Target, a DUF1801 domain-containing protein from Maritalea: MSVVQTLILKIKAKTHLSDIIDQKIGEYQTAHRDVLCQLRALIHQVGANTAGCGQIVEALKWNQISFLTQKPKSGTTIRFDKNSSGTISLYVNCNTSLIERFRHHYPKDFTYIGTREVVLPADLSVVKTELAHMIAMALTYHQNKRNQI

Starting antibody Fv, heavy chain (HC) and light chain (LC): VH: EVQLQESGPSLVKPSQTLSLTCSVTGDSRYVRYLSWIRKFPGNKLEYMGYIELNGNTYYHPSLKSRISITRDTSKNQHYLQLSSVTTEDTATYYCANWSGEYWGEGTLVTVSA VL: DIVLTQSPATLSVTPGDSVSLSCRASQSVYQLLHWYQQKSHESPRLLIKYASIRASGIPSRFSGSGSGTDFTLSINSVETEDFGMYFCQQDYKEPYTFGGGTKLEIK

Predicted starting complex, target first:
Amino acid sequence: MSVVQTLILKIKAKTHLSDIIDQKIGEYQTAHRDVLCQLRALIHQVGANTAGCGQIVEALKWNQISFLTQKPKSGTTIRFDKNSSGTISLYVNCNTSLIERFRHHYPKDFTYIGTREVVLPADLSVVKTELAHMIAMALTYHQNKRNQI
Amino acid sequence: EVQLQESGPSLVKPSQTLSLTCSVTGDSRYVRYLSWIRKFPGNKLEYMGYIELNGNTYYHPSLKSRISITRDTSKNQHYLQLSSVTTEDTATYYCANWSGEYWGEGTLVTVSA
Amino acid sequence: DIVLTQSPATLSVTPGDSVSLSCRASQSVYQLLHWYQQKSHESPRLLIKYASIRASGIPSRFSGSGSGTDFTLSINSVETEDFGMYFCQQDYKEPYTFGGGTKLEIK
Repeated sequence: MSVVQTLILKIKAKTHLSDIIDQKIGEYQTAHRDVLCQLRALIHQVGANTAGCGQIVEALKWNQISFLTQKPKSGTTIRFDKNSSGTISLYVNCNTSLIERFRHHYPKDFTYIGTREVVLPADLSVVKTELAHMIAMALTYHQNKRNQI
Repeated sequence: EVQLQESGPSLVKPSQTLSLTCSVTGDSRYVRYLSWIRKFPGNKLEYMGYIELNGNTYYHPSLKSRISITRDTSKNQHYLQLSSVTTEDTATYYCANWSGEYWGEGTLVTVSA
Repeated sequence: DIVLTQSPATLSVTPGDSVSLSCRASQSVYQLLHWYQQKSHESPRLLIKYASIRASGIPSRFSGSGSGTDFTLSINSVETEDFGMYFCQQDYKEPYTFGGGTKLEIK
């Protein structure tokens, strides 16, 4: 691969970051794509309507669809991916107290695995309010930790 | 899996408070987030506000001084109150769930002397 | 407030035609754009959620596309029951808003 071709690939990757997330979603089976599209939309909805939340940044982390905050870095990274049971899970940093807090608030609405994973139902409409709250906690984790929320 | 039905008076005098009820039957998980929307003459839709399961509300800024959305979970009912109404509040009022997949039938409220 | 501009205001077609309805947002709403149909004397009916996902029970002749600011609802081979009003709606940022609507009518 020539230096020019390498530069072209870097420019295309930079200018198509949102397209890269669309492309990544397209690698999933149809039922998972719909869930991932809804989750992506919900992240942006919660971020826009949660006080103190920084700007949402989409990325691929460990080849997983990921959402970060910046200006300010108000929360911890949220990731979504297919799990071993064939559904979609929400993942958070295992060094946070988030899974423990989620389990405390919503002990029966979700299945929690270890310290980083929330197994999501196939129909998100039945848990939207709970999921939005969990996302808000993650996106403001560093602020809420100072305030003990 | 859920059904919504608005009820309340169809005629309200100016300066009075408009009070509507949304009755919920079926799987109440679909209405943990419930919205009120109105459609004016001329097909203009306005999202009035919503209430979440935890009781937090959102109100459209233009209505914030006059609107109250509340609920009674034991009765599976949600309530809209709009104070100090004028003829400009004449509209069809709907309740709907967060996803927009379930709407009430709507109720026309006319504000007239 | 995020303004949603729908065009055309009225679209006159013959059953069997394929049509596209436009909704443009005054700022990005990401994929948080939904399409509703409302026929005379009925409640709004959700057609497309999150720009491109058909709601339950919606025929495959309806499809949605777009993200950010420019969105399209497509109806492939319009049927007589499809005539009525079509609204886009954003719930990305409060206050949530609707477009002014497109009337789909028989030619």

The site is largely helical. The LC faces the target from Asp34 to Asn49, while the HC meets Asp109 and the stretch from Asp123 onward. Numbering is sequential along each chain, and residues without an HC or LC label belong to the target. All structures and binding effects here are computed, not measured.

## Round 1: HC 29 and LC 50

Alanine goes in place of HC Arg29, which grazes Val126, and arginine in place of LC Tyr50, which rests on Gln38 and Ala41. The resulting antibody is predicted to bind far more loosely than the starting design, which remains the current lead. No reliable pose emerges. Losing the ring's cover over the helix may matter, but the swaps cannot be separated.

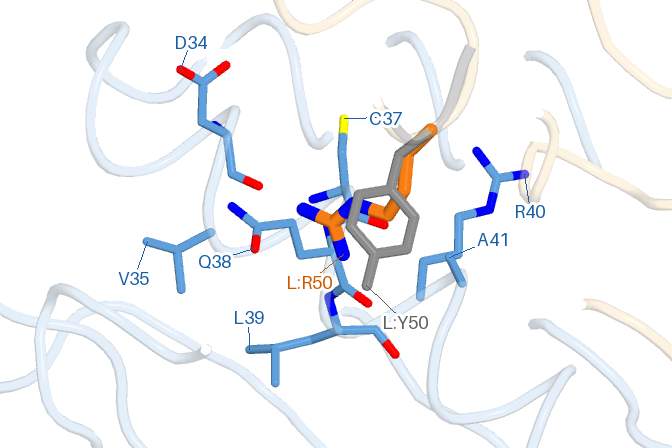
Arginine (orange) in place of LC Tyr50 (gray), overlaid on the earlier pose near target Gln38 and Ala41 (blue). Each close-up shows one of several predicted models, with close polar atoms joined by dashes; the text follows the consensus of the predictions, so the two can differ.

## Round 2: HC 33 and LC 32

Phenylalanine goes in place of HC Tyr33, which brushes Thr129, and isoleucine in place of LC Leu32, which lies against Ala41, His44 and Gln45. Predicted affinity falls sharply, and the complex cannot be placed with confidence. Both swaps look conservative, yet either the missing hydroxyl or isoleucine's branching near the backbone could disturb the fit.

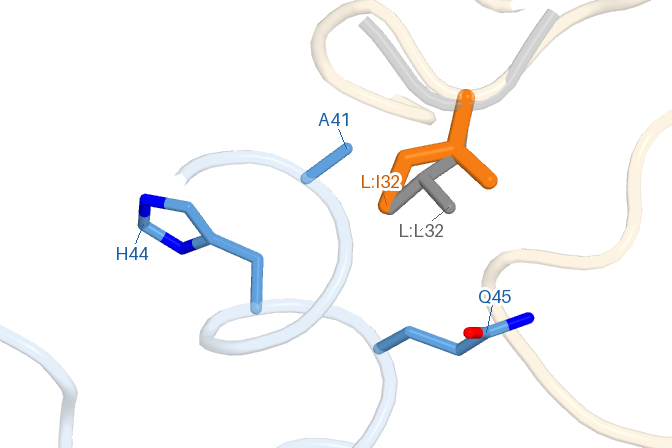
Isoleucine in place of LC Leu32, with Ala41, His44 and Gln45.

## Round 3: HC 33 and LC 53

Valine goes in place of HC Tyr33, beside Thr129, and alanine in place of LC Ile53, which touches Asp34 and Gln38. The model reports severely impaired binding and no dependable pose. Both side chains shrink, so lost packing is a plausible cause.

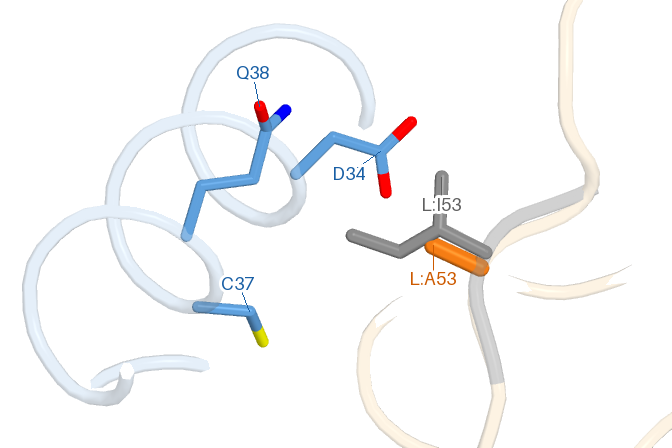
Alanine in place of LC Ile53, overlaid on the earlier pose near Asp34 and Gln38.

## Round 4: HC 32

Lysine goes in place of HC Arg32, which forms salt bridges with Asp109 and Glu130. The result is a tighter predicted binder, and it becomes the current lead.

Lysine gives up Asp109, keeps its packing and salt bridge with Glu130, and hydrogen-bonds to the Val126 backbone. Elsewhere, LC Leu32 slips off His44. The compact amino group probably suits the space between Val126 and Glu130 better than arginine's broad guanidinium.

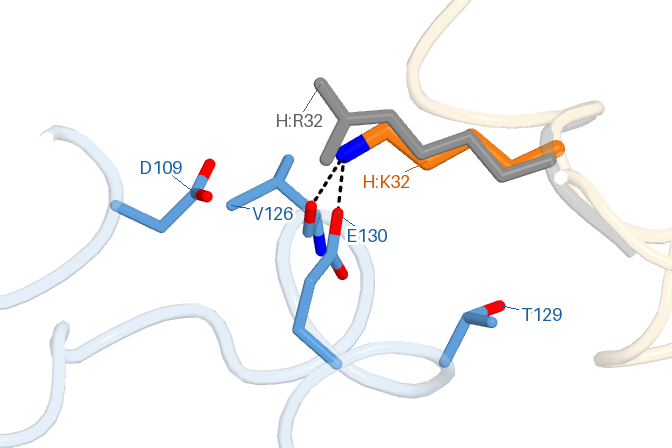
Lysine in place of HC Arg32, with Asp109, Val126 and Glu130.

## Round 5: HC 54 and LC 94

Phenylalanine goes in place of HC Asn54, which has no lasting target contact, and leucine in place of LC Glu94, which touches Asn49 and hydrogen-bonds to it through the backbone. The pair is predicted to enhance affinity, and both swaps join the current lead.

HC Phe54 settles against His133, and neighbouring HC Leu53 now reaches Thr129. LC Leu94 keeps the glutamate's contacts. The extra nonpolar packing is a likely benefit, though neither swap is tested alone.

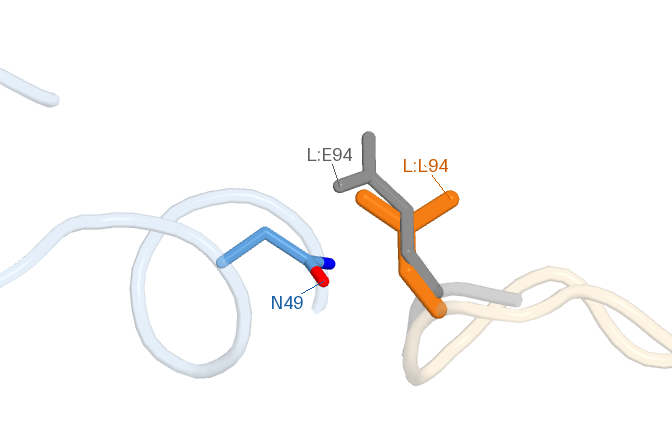
Leucine in place of LC Glu94, with Asn49.

## Round 6: HC 30 and HC 54

Arginine goes in place of HC Tyr30, which hydrogen-bonds to Asp123 and covers Ser125 and Val126. Proline goes in place of HC Phe54, the partner of His133. Modelled binding is far weaker than the current lead's.

Arginine gains a salt bridge to Asp123 and a hydrogen bond to Ser125, but proline makes no steady contact. Packing also disappears between HC Lys32 and Glu130, HC Leu53 and Thr129, and HC Trp98 and Ala132. An exposed ion pair apparently cannot repay so much lost surface.

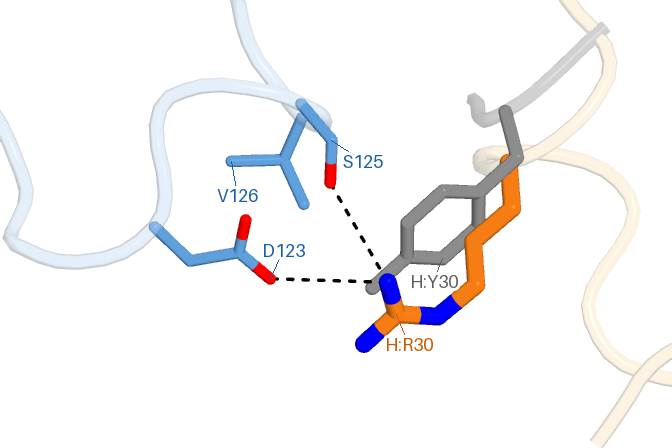
Arginine in place of HC Tyr30, with Asp123, Ser125 and Val126.

## Round 7: LC 30 and LC 92

Alanine goes in place of LC Tyr30, which leans on His44. Serine goes in place of LC Tyr92, which covers His44 and Ala48 and hydrogen-bonds to Asn49 through its backbone. This antibody is expected to bind much more loosely, and its pose is uncertain. Removing both rings probably leaves His44 with little to rest against.

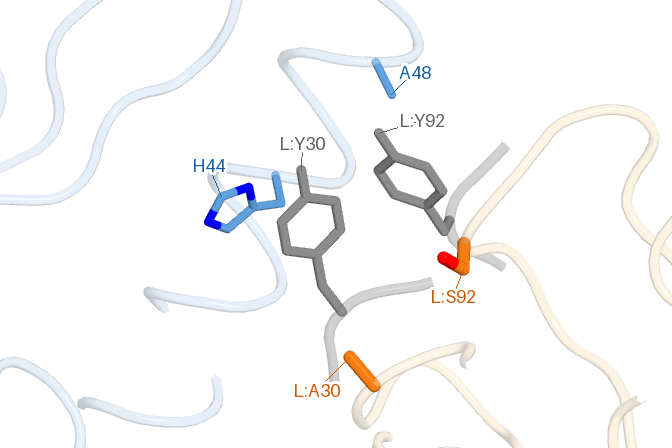
Serine in place of LC Tyr92 and alanine in place of LC Tyr30, with His44 and Ala48.

## Round 8: HC 33 and LC 53

Asparagine goes in place of HC Tyr33, still only skimming Thr129, and valine in place of LC Ile53, now touching Asp34. The variant is predicted to lower affinity. Asparagine packs against Thr129 and valine retains Asp34, so the contacts do not explain the decline.

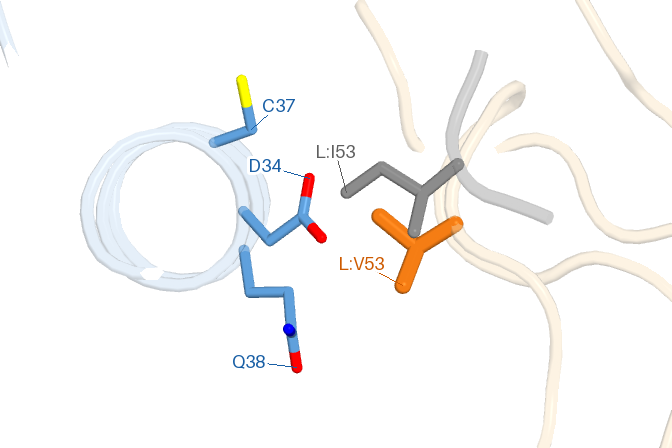
Valine in place of LC Ile53, with Asp34 and Gln38.

## Round 9: LC 92

Isoleucine goes in place of LC Tyr92, the ring over His44 and Ala48. The model gives greatly impaired binding and no trustworthy pose. This lone swap suggests that hydrophobicity is not enough, since a branched chain offers neither tyrosine's flat face nor its reach.

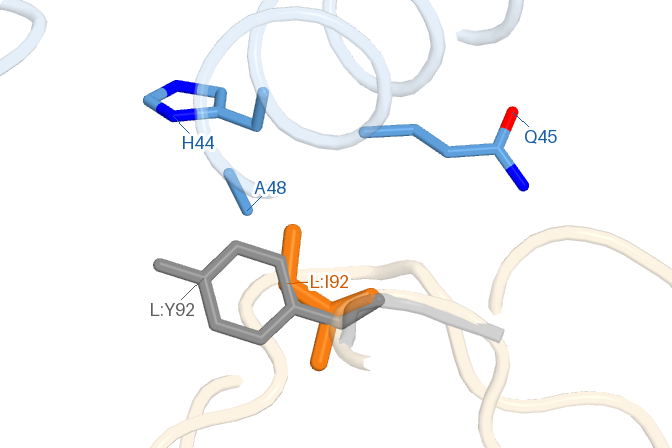
Isoleucine in place of LC Tyr92, with His44, Gln45 and Ala48.

## Round 10: LC 32

Phenylalanine goes in place of LC Leu32, which in the current lead contacts Ala41, His44 and Gln45. The result is a far looser predicted binder with no settled pose. The space against this helix is probably too tight for a ring.

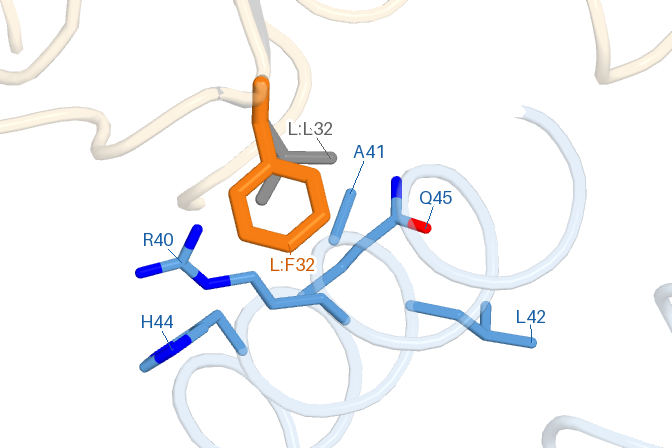
Phenylalanine in place of LC Leu32, overlaid on the earlier pose near Ala41, His44 and Gln45.

## Round 11: HC 99 and LC 32

Aspartate goes in place of HC Ser99, which just reaches Lys128, and asparagine in place of LC Leu32, against Ala41, His44 and Gln45. Computed affinity rises, and both swaps enter the current lead.

HC Asp99 packs on Lys128, forms a salt bridge with it and hydrogen-bonds to Ser125. LC Asn32 contacts only Ala41 but hydrogen-bonds to its backbone, while LC Tyr96 gains a hydrogen bond to Gln45. Charge pairing and a compact polar fit may both contribute.

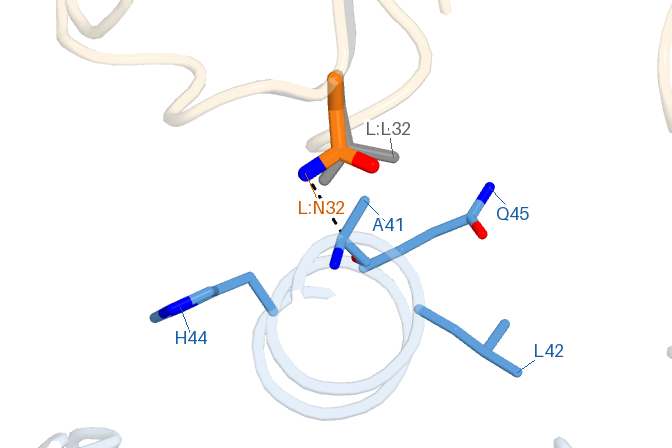
Asparagine in place of LC Leu32, with Ala41, His44 and Gln45.

## Round 12: HC 32 and HC 99

Arginine returns in place of HC Lys32, which engages Val126 and Glu130, and serine in place of HC Asp99, which engages Ser125 and Lys128. The model indicates weaker binding than the current lead's.

Arginine recovers Asp109 but lacks the Val126 hydrogen bond, serine hardly meets Lys128, and HC Tyr30 loses its bond to Asp123. This agrees with round 4, though aspartate's own contribution remains unresolved.

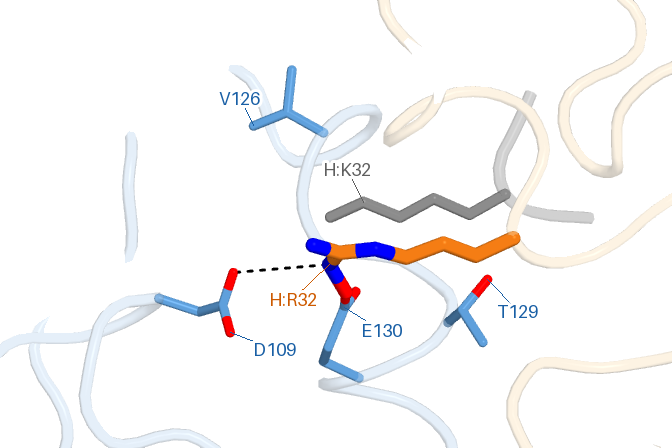
Arginine in place of HC Lys32, with Asp109, Val126 and Glu130.

## Round 13: HC 54 and LC 92

Serine goes in place of HC Phe54, now resting on Tyr106 and His133, and tryptophan in place of LC Tyr92, over His44 and Ala48. Predicted binding is much looser, without a credible pose. Serine may forfeit the aromatic packing, tryptophan may be too bulky, or both.

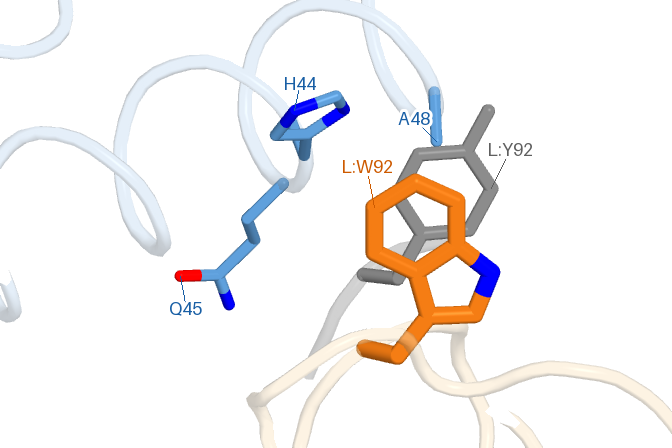
Tryptophan in place of LC Tyr92, with His44, Gln45 and Ala48.

## Round 14: HC 98 and LC 30

Glutamine goes in place of HC Trp98, which sits among Leu42, Gln45, Lys128, Thr129 and Ala132, and asparagine in place of LC Tyr30, beside His44. Expected affinity drops steeply, and no convincing pose is found. Tryptophan spans both helical stretches, a space glutamine is unlikely to fill, although the lost tyrosine may share the blame.

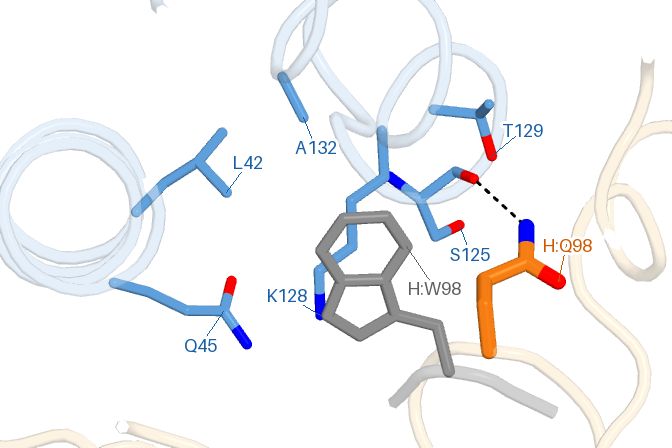
Glutamine in place of HC Trp98, with Leu42, Gln45, Lys128, Thr129 and Ala132.

## Round 15: LC 94

Alanine goes in place of LC Leu94, which packs on Asn49 and bonds to it through the backbone. Modelled binding is essentially unaltered, and the current lead keeps its leucine.

The backbone hydrogen bond survives while the packing goes. LC Lys93 picks up Ala48, and HC Asp99 loses its packing on Lys128. Leucine's bulk seems dispensable, so the gain in round 5 more likely came from HC Phe54 or from removing the glutamate.

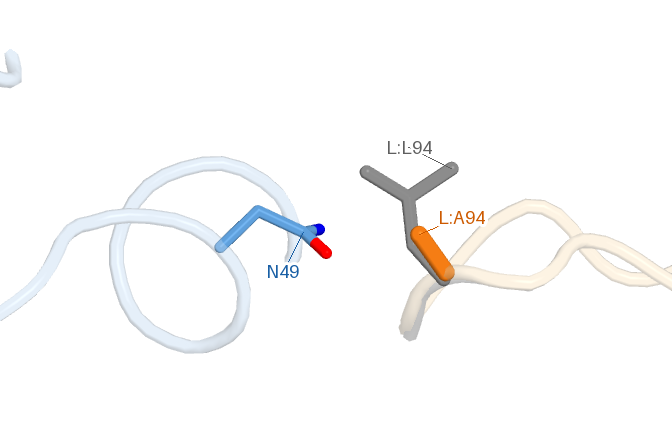
Alanine in place of LC Leu94, with Asn49.

## What the target wants

The best design is the lead from round 11, carrying HC Lys32, Phe54 and Asp99 with LC Asn32 and Leu94. It has a confidently modelled interface and is predicted to bind far better than the start.

Final sequence: VH: EVQLQESGPSLVKPSQTLSLTCSVTGDSRYVKYLSWIRKFPGNKLEYMGYIELFGNTYYHPSLKSRISITRDTSKNQHYLQLSSVTTEDTATYYCANWDGEYWGEGTLVTVSA VL: DIVLTQSPATLSVTPGDSVSLSCRASQSVYQNLHWYQQKSHESPRLLIKYASIRASGIPSRFSGSGSGTDFTLSINSVETEDFGMYFCQQDYKLPYTFGGGTKLEIK

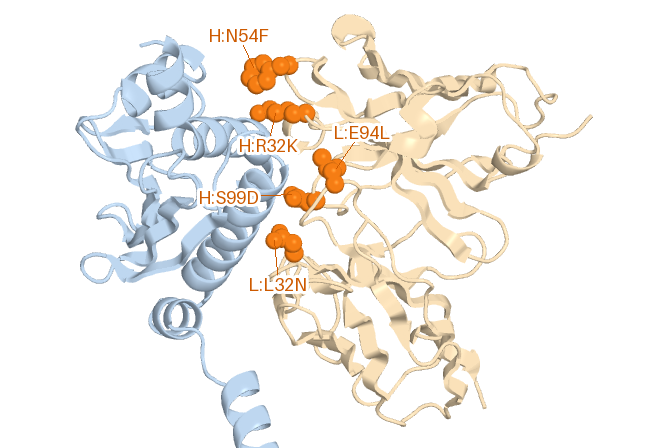
The final complex, with the target in pale blue, the antibody in pale orange and the changed side chains as orange spheres.

The predictions favor a mainly aromatic interface supported by well-placed polar groups. HC Trp98 spans the two helical stretches, LC Tyr92 and Tyr30 flank His44, LC Tyr50 covers Gln38 and Ala41, HC Tyr30 covers Val126, and HC Phe54 meets Tyr106 and His133. Of these, only LC Tyr92 was tested alone.

Among the polar contacts, the predictions favor lysine over arginine at HC 32, facing Glu130. They also favor the pairing of aspartate at HC 99, facing Lys128, with a compact asparagine at LC 32, against Ala41. LC 94 works mainly through its backbone and accepts leucine or alanine.

The models argue against a ring at LC 32, an aliphatic substitute for LC Tyr92, and giving up aromatic packing for charge. HC Tyr33 and LC Ile53 are also best retained, since every variant that altered them fared worse in prediction, though always alongside another swap.